Engineer: The target is a ClbS/DfsB family four-helix bundle protein from Chloroflexota, possibly a single domain of it: MTKSKLLNWLREEYTQWEAFFAQIEPERMEQPGVAGHWSIKDIVAHLNDWQPKLIASIQAAQRGEPEPPPPWPAHLQTDDEINAWMYENNRGRSVQEVLDESRRLFQQFLAVIEGLPDDVRIEDVHHGGRIYYLVWLGEKRFPVGEFFDHFHDDHEPEIRAWLAQAKNQ

The starting design is a 76-residue minibinder: GERLTEEEELDLLAEMLATDPGFRANFVRITGLTPDAIKDRASPKIARLARRAVRYALATRDAGPDDSLFRAILQF

Predicted starting complex, target first:
Amino acid sequence: MTKSKLLNWLREEYTQWEAFFAQIEPERMEQPGVAGHWSIKDIVAHLNDWQPKLIASIQAAQRGEPEPPPPWPAHLQTDDEINAWMYENNRGRSVQEVLDESRRLFQQFLAVIEGLPDDVRIEDVHHGGRIYYLVWLGEKRFPVGEFFDHFHDDHEPEIRAWLAQAKNQ
Amino acid sequence: GERLTEEEELDLLAEMLATDPGFRANFVRITGLTPDAIKDRASPKIARLARRAVRYALATRDAGPDDSLFRAILQF
């Protein structure tokens, strides 16, 4: 795997991401109960809010700096606490604002990957019929596909199941 | 290598929790779950955590533990 092929893979993943959500009416994206009490919009916002930590961690490693503190308050420790805080922060945003944020974060992430050395070491982890890409910066490794991998592994099946129901409005 | 079944992934997670104190401490801190909670083999959440734990184990088998990678794979 090369940097150029990784960039192409990321662009293809994002193209599929946009195509997937473009087929869903905004009113349906607001409906709660897709994943627990979350709507599709809440799932997108959740994925968006975890991406800045990965971006900042890669950038710090490129500069030879320690991983920065996460963007959420230090007293939040568990995933459920952090996700609840993110949920409350995003509740007032429109579907379009949340999708625009995904685009902004993806463009930012591509720029970060483009800025890596052309000979950067990229490791493949094969599991469950998927390939997970790790970028090495010094002794540290970064799961550069995680925005899409987490979506595919954890959220996409629930969204598709919910969309398939005849009563989903 | 062969693909692991969901049951094999759950068994590996249980083994990692039992035999790796660093992994156990980080897992409990991030998820808020006890080792007994992971025994619910019907839980989709536990199955997804087991799958992520296997990804982490595969990624670290040769290079050793990596706390940043742990959080990036398991914390969502």
């Amino acid at each position: 795997m090369t940097k150029s092929k990784l960039l192409n893979w990321l662009r293809e993943e994002y193209t599929q991401w946009e195509a997937f959500f473009a087929q869903i009416e905004p009113e349906r994206m607001e409906q709660p109960g897709v994943a627990g009490h979350w709507s599709i919009k809440d799932i997108v916002a959740h994925l968006n809010d975890w991406q800045p930590k990965l971006i900042a961690s890669i950038q710090a490693a490129q500069r030879g700096e320690p991983e920065p503190p996460p963007p959420w308050p230090a007293h939040l420790q568990t995933d459920d606490e952090i996700n609840a805080w993110m949920y409350e922060n995003n509740r007032g945003r429109s579907v379009q604002e949340v999708l625009d944020e995904s685009r902004r974060l993806f463009q930012q992430f591509l720029a970060v990957i483009e800025g890596l050395p052309d000979d950067v070491r990229i490791e493949d982890v094969h599991h469950g019929g998927r390939i997970y890409y790790l970028v090495w910066l010094g002794e540290k490794r970064f799961p550069v596909g995680e925005f899409f991998d987490h979506f595919h592994d954890d959220h996409e099946p629930e969204i598709r199941a919910w969309l398939a129901q005849a009563k989903n409005q | 290598g062969e693909r692991l079944t969901e049951e094999e992934e759950l068994d590996l997670l249980a083994e990692m929790l039992a035999t790796d104190p660093g992994f156990r401490a980080n897992f409990v801190r991030i998820t808020g779950l006890t080792p007994d909670a992971i025994k619910d083999r019907a839980s989709p959440k536990i199955a997804r955590l087991a799958r992520r734990a296997v990804r982490y184990a595969l990624a670290t088998r040769d290079a050793g533990p990596d706390d940043s990678l742990f959080r990036a794979i398991l914390q969502f």

Where does it sit?

Analyst: Binder helix 4 runs from the target's strand residues V125, H127 and Y132 to an acidic helical patch at E146, D153 and D154. Helix 5 and its flanking loops meet target W50, K53, D79, R141 and P143. Every structure and outcome here is a model prediction, not an experimental finding.

Engineer: The first trial is A63G+A72D+Q75H. A63 rests on target W136, A72 on P143, and Q75 on W50 and D79. Does binding rise?

Analyst: Yes, it is predicted to rise, and this variant becomes the template, our running best. D72 forms a salt bridge with target K53, H75 lies against W50, E146 and H150, and G63 only grazes W136. Pairing the lysine and fitting a ring among aromatic side chains may both help, though neither is isolated.

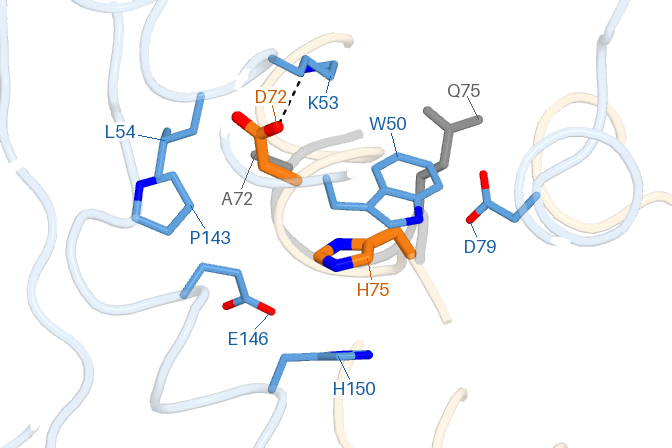
Q75H and A72D near target W50, K53, P143 and H150, with old side chains gray, new ones orange and target residues blue. Here and below, any dashes link polar atoms that lie close in one sampled model; the text goes by what most predictions agree on, which may be fewer bonds.

Engineer: In the template, E9 hydrogen-bonds to target H127, S68 to K53 and E67, and D72 pairs with K53. Does E9L+S68T+D72E make a weaker binder?

Analyst: Yes, much weaker in the prediction. L9 and T68 lose those hydrogen bonds. E72 keeps the salt bridge but comes close to target E67, so lost polar contacts and charge repulsion could both contribute.

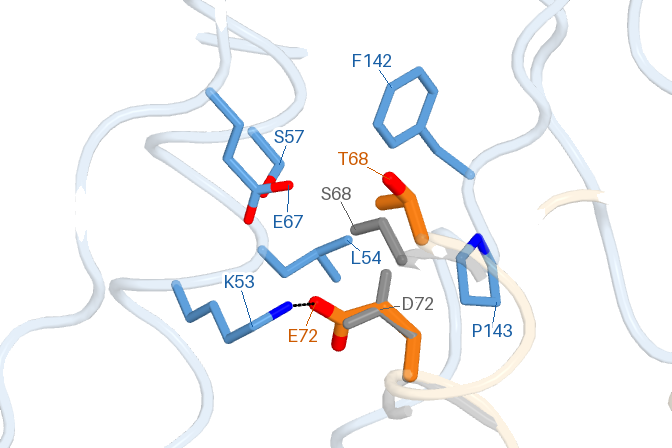
D72E and S68T with target K53, L54, E67 and P143.

Engineer: E2 brushes target G128, R51 brushes H127 and D153, and A59 is loosely beside V125, L134 and R141. Verdict on E2R+R51H+A59T?

Analyst: Detrimental, as modelled. R2 finds no stable partner, H51 hydrogen-bonds to target H127, and T59 meets L134. Packing slips elsewhere, including binder L58 on target V125, which may outweigh those gains.

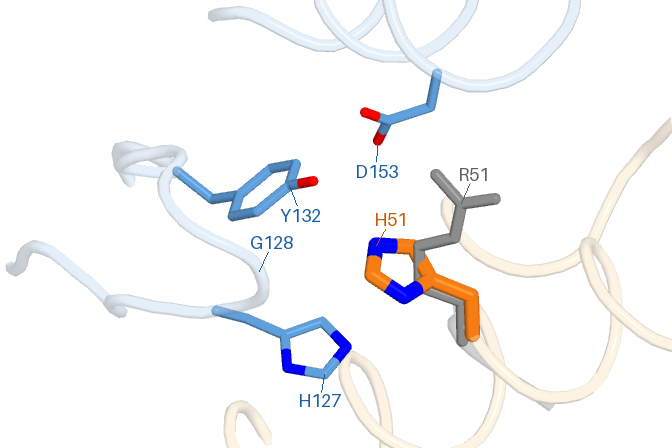
R51H with target H127, Y132 and D153.

Engineer: E2, L4 and G32 only graze target G128, H127 and T78, respectively. E2Y+L4K+G32A would impair recognition. True?

Analyst: True, predicted recognition suffers. Y2 has no lasting contact, while K4 settles against target H127 and A32 against T78. The contacts don't explain the decline.

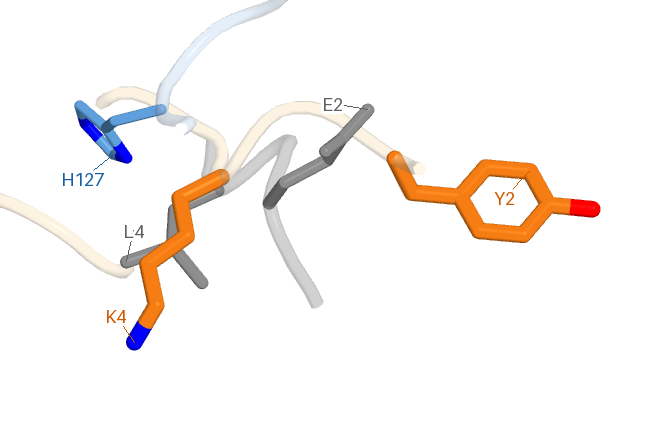
E2Y and L4K near target H127, with the old binder laid onto the new pose.

Engineer: R3 skims target G128 and G129, while R55 lies on Y132 and pairs with E146. Is R3L+R55T an improvement or a regression?

Analyst: A predicted regression. L3 makes no steady contact. T55 still touches target Y132, but both residue 55 and binder R52 lose their salt bridges to E146. Leaving that acid without these partners is a plausible cost.

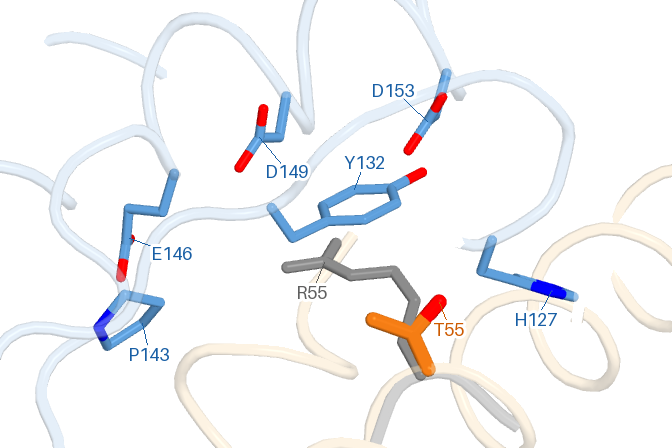
R55T with target H127, Y132 and E146.

Engineer: I only have budget for variants that improve binding. R51 lightly touches target H127 and D153, and L74 grazes D79. F76 rests on D79 and D80, its backbone bonding to D79 and N83. Does R51Y+L74R+F76L qualify?

Analyst: It doesn't; predicted binding drops sharply. The model cannot place this variant confidently, so there are no new contacts to interpret and no single mutation to blame.

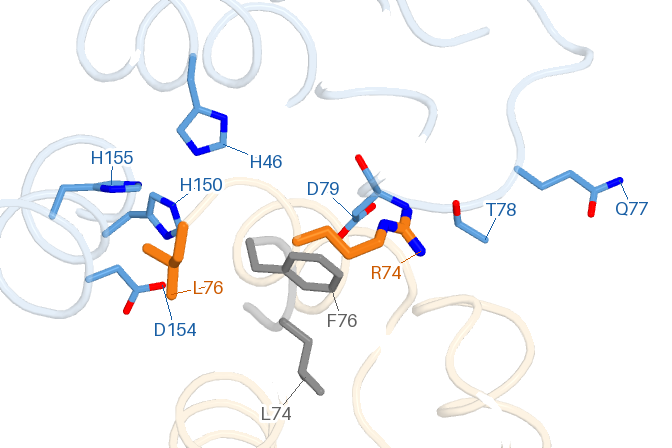
F76L and L74R near target H46, D79 and H150, with the variant laid onto the earlier design's pose.

Engineer: K45 forms a salt bridge with target D80, while E2 and L74 just brush G128 and D79. Does binding rise after E2Q+K45E+L74V?

Analyst: No, it is predicted to fall steeply, with no reliable pose. E45 would put an acid opposite target D80, making it a suspect. However, this variant and the previous one both replace L74, which might support the binder's own fold.

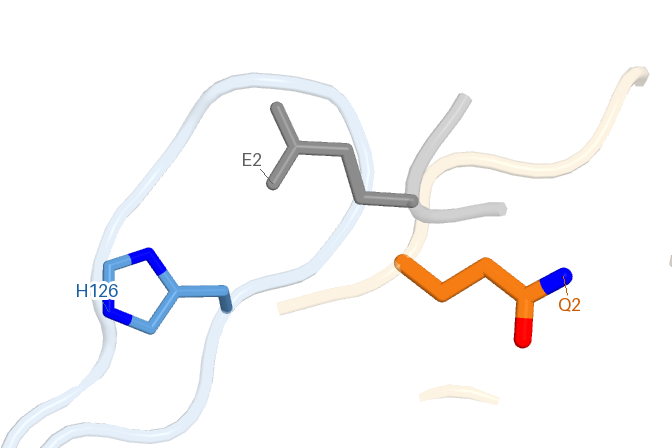
E2Q near target H126, with the variant laid onto the earlier design's pose.

Engineer: R3 skims the target's G128 loop, and F76 sits on D79 and D80. Does R3A+F76A weaken binding?

Analyst: Not weaker, just about equivalent in the model, so the template stays. A3 grazes target G128, and the A76 backbone hydrogen-bonds to H46 and D79. The phenyl ring looks dispensable, perhaps because the binder's last residue works largely through its backbone.

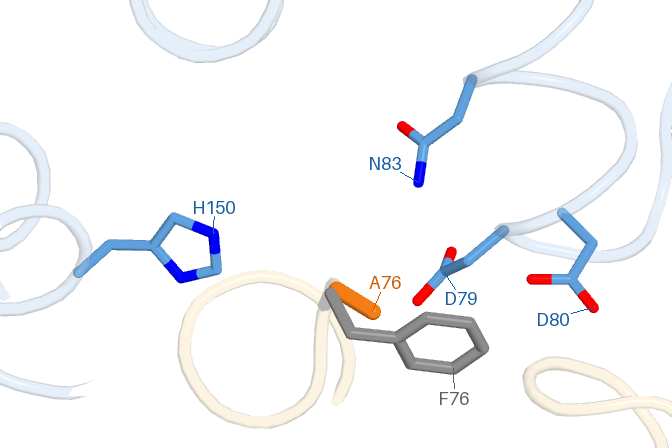
F76A with target D79, D80, N83 and H150.

Engineer: R52 pairs with target E146 and D154 and hydrogen-bonds to H150. P65 grazes R141, and F76 contacts D79, D80 and N83. Verdict on R52Y+P65E+F76Q?

Analyst: Strongly detrimental by prediction, with no trustworthy pose. Tyrosine cannot replace arginine's charge between two acids, so R52Y is a likely contributor, though the other mutations are not cleared.

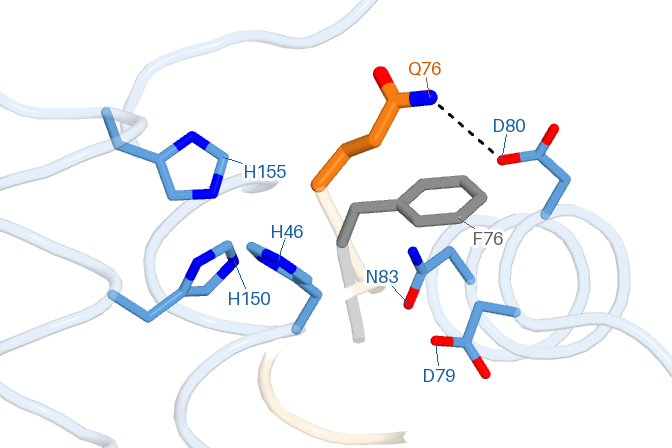
F76Q with target H46, D79, N83 and H150.

Engineer: L4 brushes target H127, L58 lies against V125 and H127, and D66 pairs with R141. L4F+L58R+D66T would impair recognition. True?

Analyst: True, it is predicted to be badly impaired, and the placement is uncertain. Putting a charge on a hydrophobic contact and removing a salt bridge could each do harm.

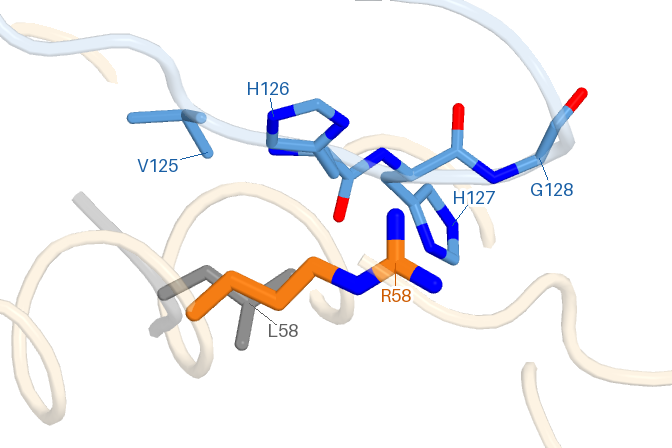
L58R near target V125 and H127, with the variant laid onto the earlier design's pose.

Engineer: S68 hydrogen-bonds to target K53 and E67, H75 lies against W50, E146 and H150, and F76 against D79 and D80. Is S68D+H75Q+F76L an improvement or a regression?

Analyst: A regression, as computed. D68 gains a salt bridge to target K140 but sits near the like-charged E67. Q75 keeps W50 and loses E146, while the L76 backbone bonds to H46, D79, N83 and H150. Repulsion at 68 and poorer packing at 75 may outweigh the added bonds.

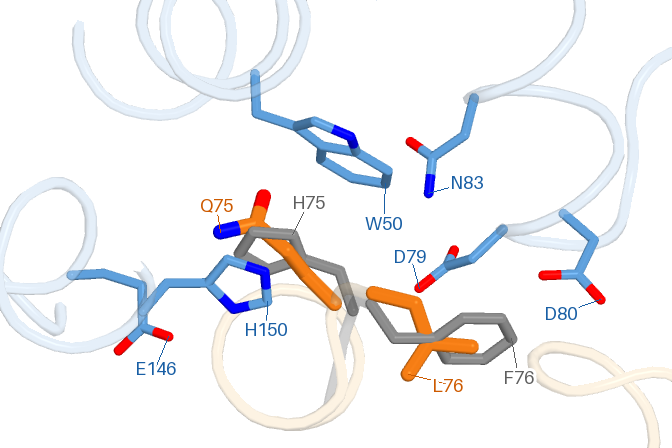
F76L and H75Q with target W50, D79, E146 and H150.

Engineer: G64 bonds through its backbone to target R141, and D72 contacts K53 and P143. Does G64D+D72W earn a place in the budget?

Analyst: It doesn't; modelled binding goes far down. D64 keeps the backbone bond. The new tryptophan spreads over target W50, K53, L54 and P143, but the salt bridge and binder S68's hydrogen bonds vanish. Bulk seems a poor substitute for that polar network, although losing a flexible glycine may also matter.

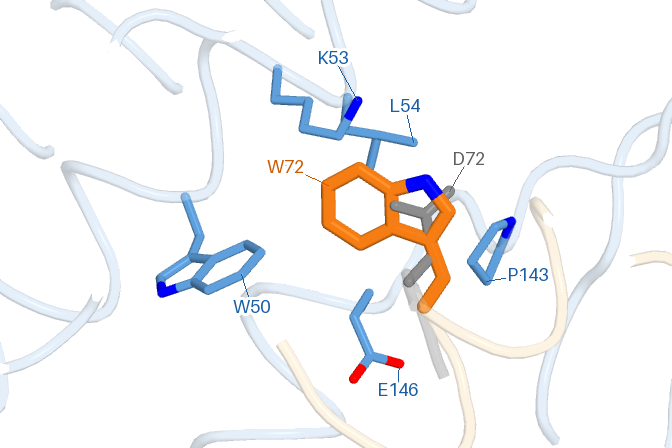
D72W with target W50, K53, L54 and P143.

Engineer: S68 bonds to target K53 and E67, L69 rests on R141 and P143, and D72 pairs with K53. Does binding rise after S68D+L69D+D72F?

Analyst: No, the predicted fall is large. D68 and F72 hold no stable contacts, and D69 only grazes target K140. Binder D66 also loses target R141, suggesting that this stretch loosens once its polar and hydrophobic anchors go together.

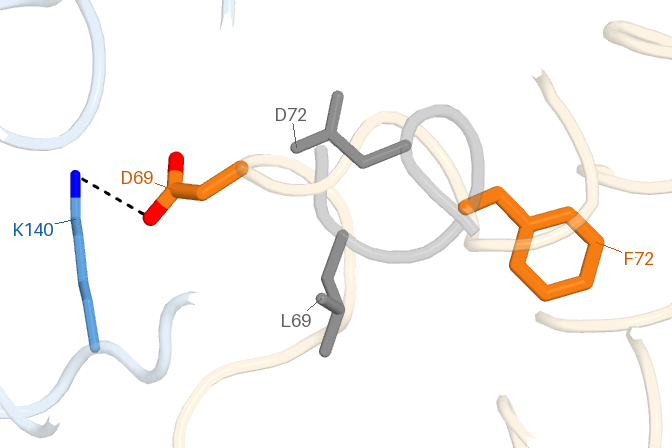
D72F and L69D near target K140, with the old binder laid onto the new pose.

Engineer: A59 sits loosely by target V125, L134 and R141. H75 touches W50, E146 and H150, and F76 touches D79 and D80. Is A59V+H75Q+F76I a weaker binder?

Analyst: Yes, it is expected to be weaker. V59 packs against target V125 and L134, and I76 retains the backbone bonds to D79 and N83, but Q75 again loses E146. Both variants that restore glutamine at 75 decline, which hints that histidine fits better.

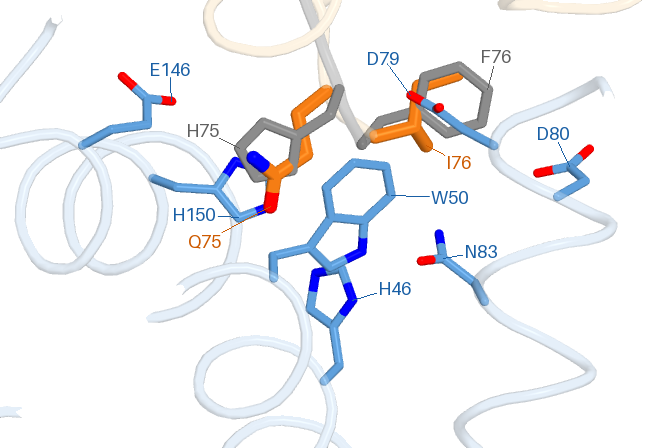
F76I and H75Q with target W50, D79, E146 and H150.

Engineer: E9 hydrogen-bonds to target H127, and D72 pairs with K53 beside P143. Verdict on E9S+D72E?

Analyst: Heavily detrimental in the prediction. S9 loses target H127. E72 keeps K53 and reaches L54, but binder S68 loses its bond to K53. Reach may matter at both positions, with serine too short and glutamate too long. Both E72 variants also replace E9, so the effects remain entangled.

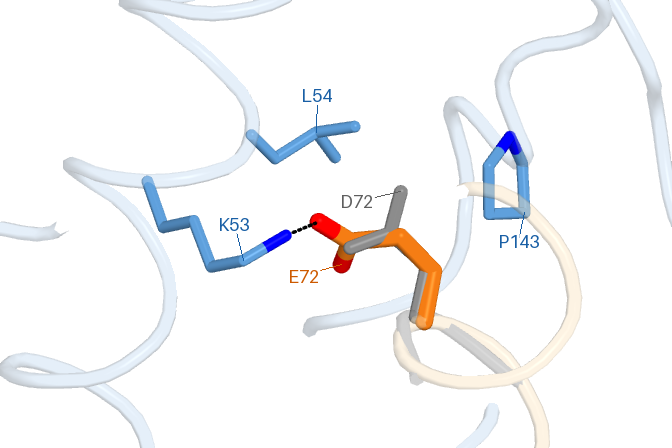
D72E with target K53, L54 and P143.

Engineer: E2 grazes target G128, R29 grazes Q77 and T78, and L69 rests on R141 and P143. E2L+R29S+L69A would impair recognition. True?

Analyst: True, severely, according to the model, which finds no dependable pose. L69 has the most substantial contacts of the three, and both variants replacing it fare badly, so its hydrophobic bulk probably matters.

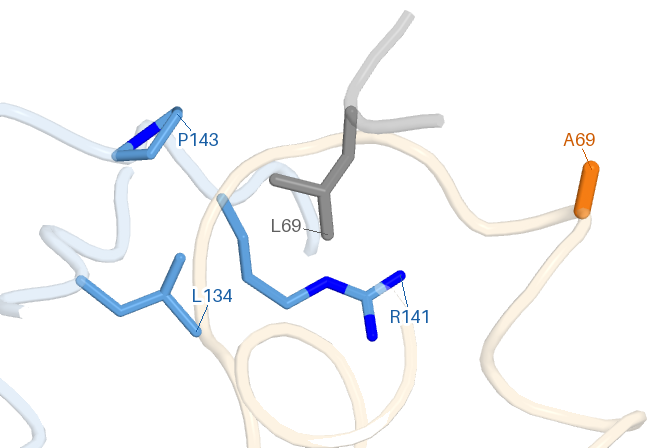
L69A near target L134, R141 and P143, with the variant laid onto the earlier design's pose.

Engineer: E9 bonds to target H127, R55 contacts Y132 and E146, and D72 contacts K53 and P143. Is E9S+R55W+D72M an improvement or a regression?

Analyst: A predicted regression. S9 only brushes target H127, W55 covers V125, Y132 and L134, and M72 touches L54 and P143. The salt bridges from positions 55 and 72 are gone, and the added packing apparently falls short of compensating.

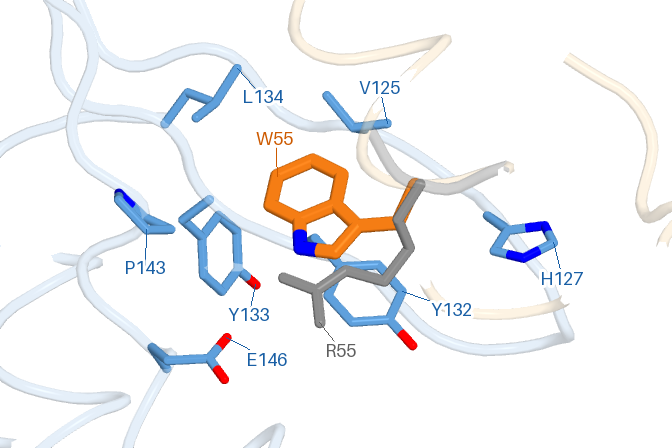
R55W with target V125, Y132, L134 and E146.

Engineer: R3 skims target G128 and G129. F76 rests on D79 and D80, with backbone bonds to D79 and N83. Does R3D+F76L qualify for the budget?

Analyst: It qualifies; predicted binding goes up, and this becomes the template. D3 hydrogen-bonds to the backbone of target G128 and G129, while the L76 backbone bonds to H46 and H150. A short carboxylate suits the exposed amides of a glycine loop. F76L also appears in two losing variants, so D3 is the more tempting explanation, but it is never tested alone.

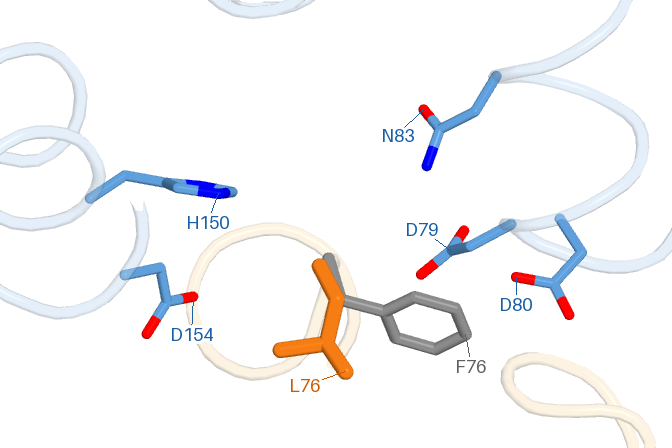
F76L with target D79, N83, H150 and D154.

Engineer: Which design is best overall?

Analyst: That one, carrying R3D+A63G+A72D+Q75H+F76L. It is predicted to bind far better than the start, with a confidently modelled interface: GEDLTEEEELDLLAEMLATDPGFRANFVRITGLTPDAIKDRASPKIARLARRAVRYALATRDGGPDDSLFRDILHL

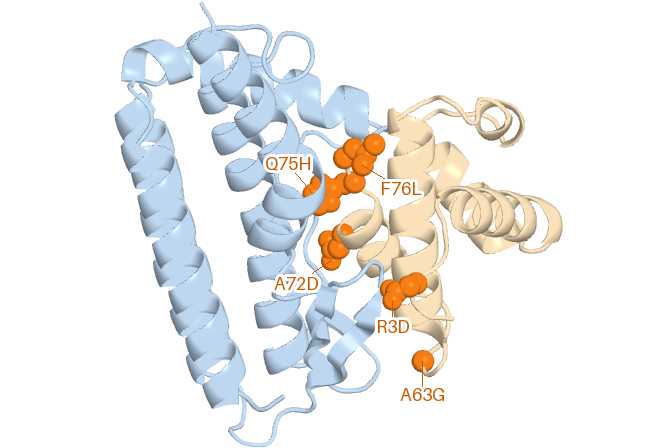
The final complex, with the target pale blue, the binder pale orange and side chains that differ from the start as orange spheres.

Engineer: What does this target want from a binder?

Analyst: The predictions favor matched charges around a few hydrophobic contacts. Binder R52 and R55 meet the target's E146 and D154 patch, K45 pairs with D80, D66 with R141, and D72 with K53. Leucines at binder positions 58 and 69 cover target V125 and P143, respectively, and histidine at 75 fits against W50 and H150.

Hydrogen bonds secure the edges: binder D3 to the target's glycine loop, E9 to H127, and S68 to K53 and E67. Position 76 works mainly through its backbone and needs no aromatic ring.

The predictions argue against trading salt bridges for bulk, placing acids beside target E67 or D80, and shrinking or charging those two leucines. Since every trial combines mutations, these preferences are inferences, and extra contacts alone are a poor guide to predicted binding.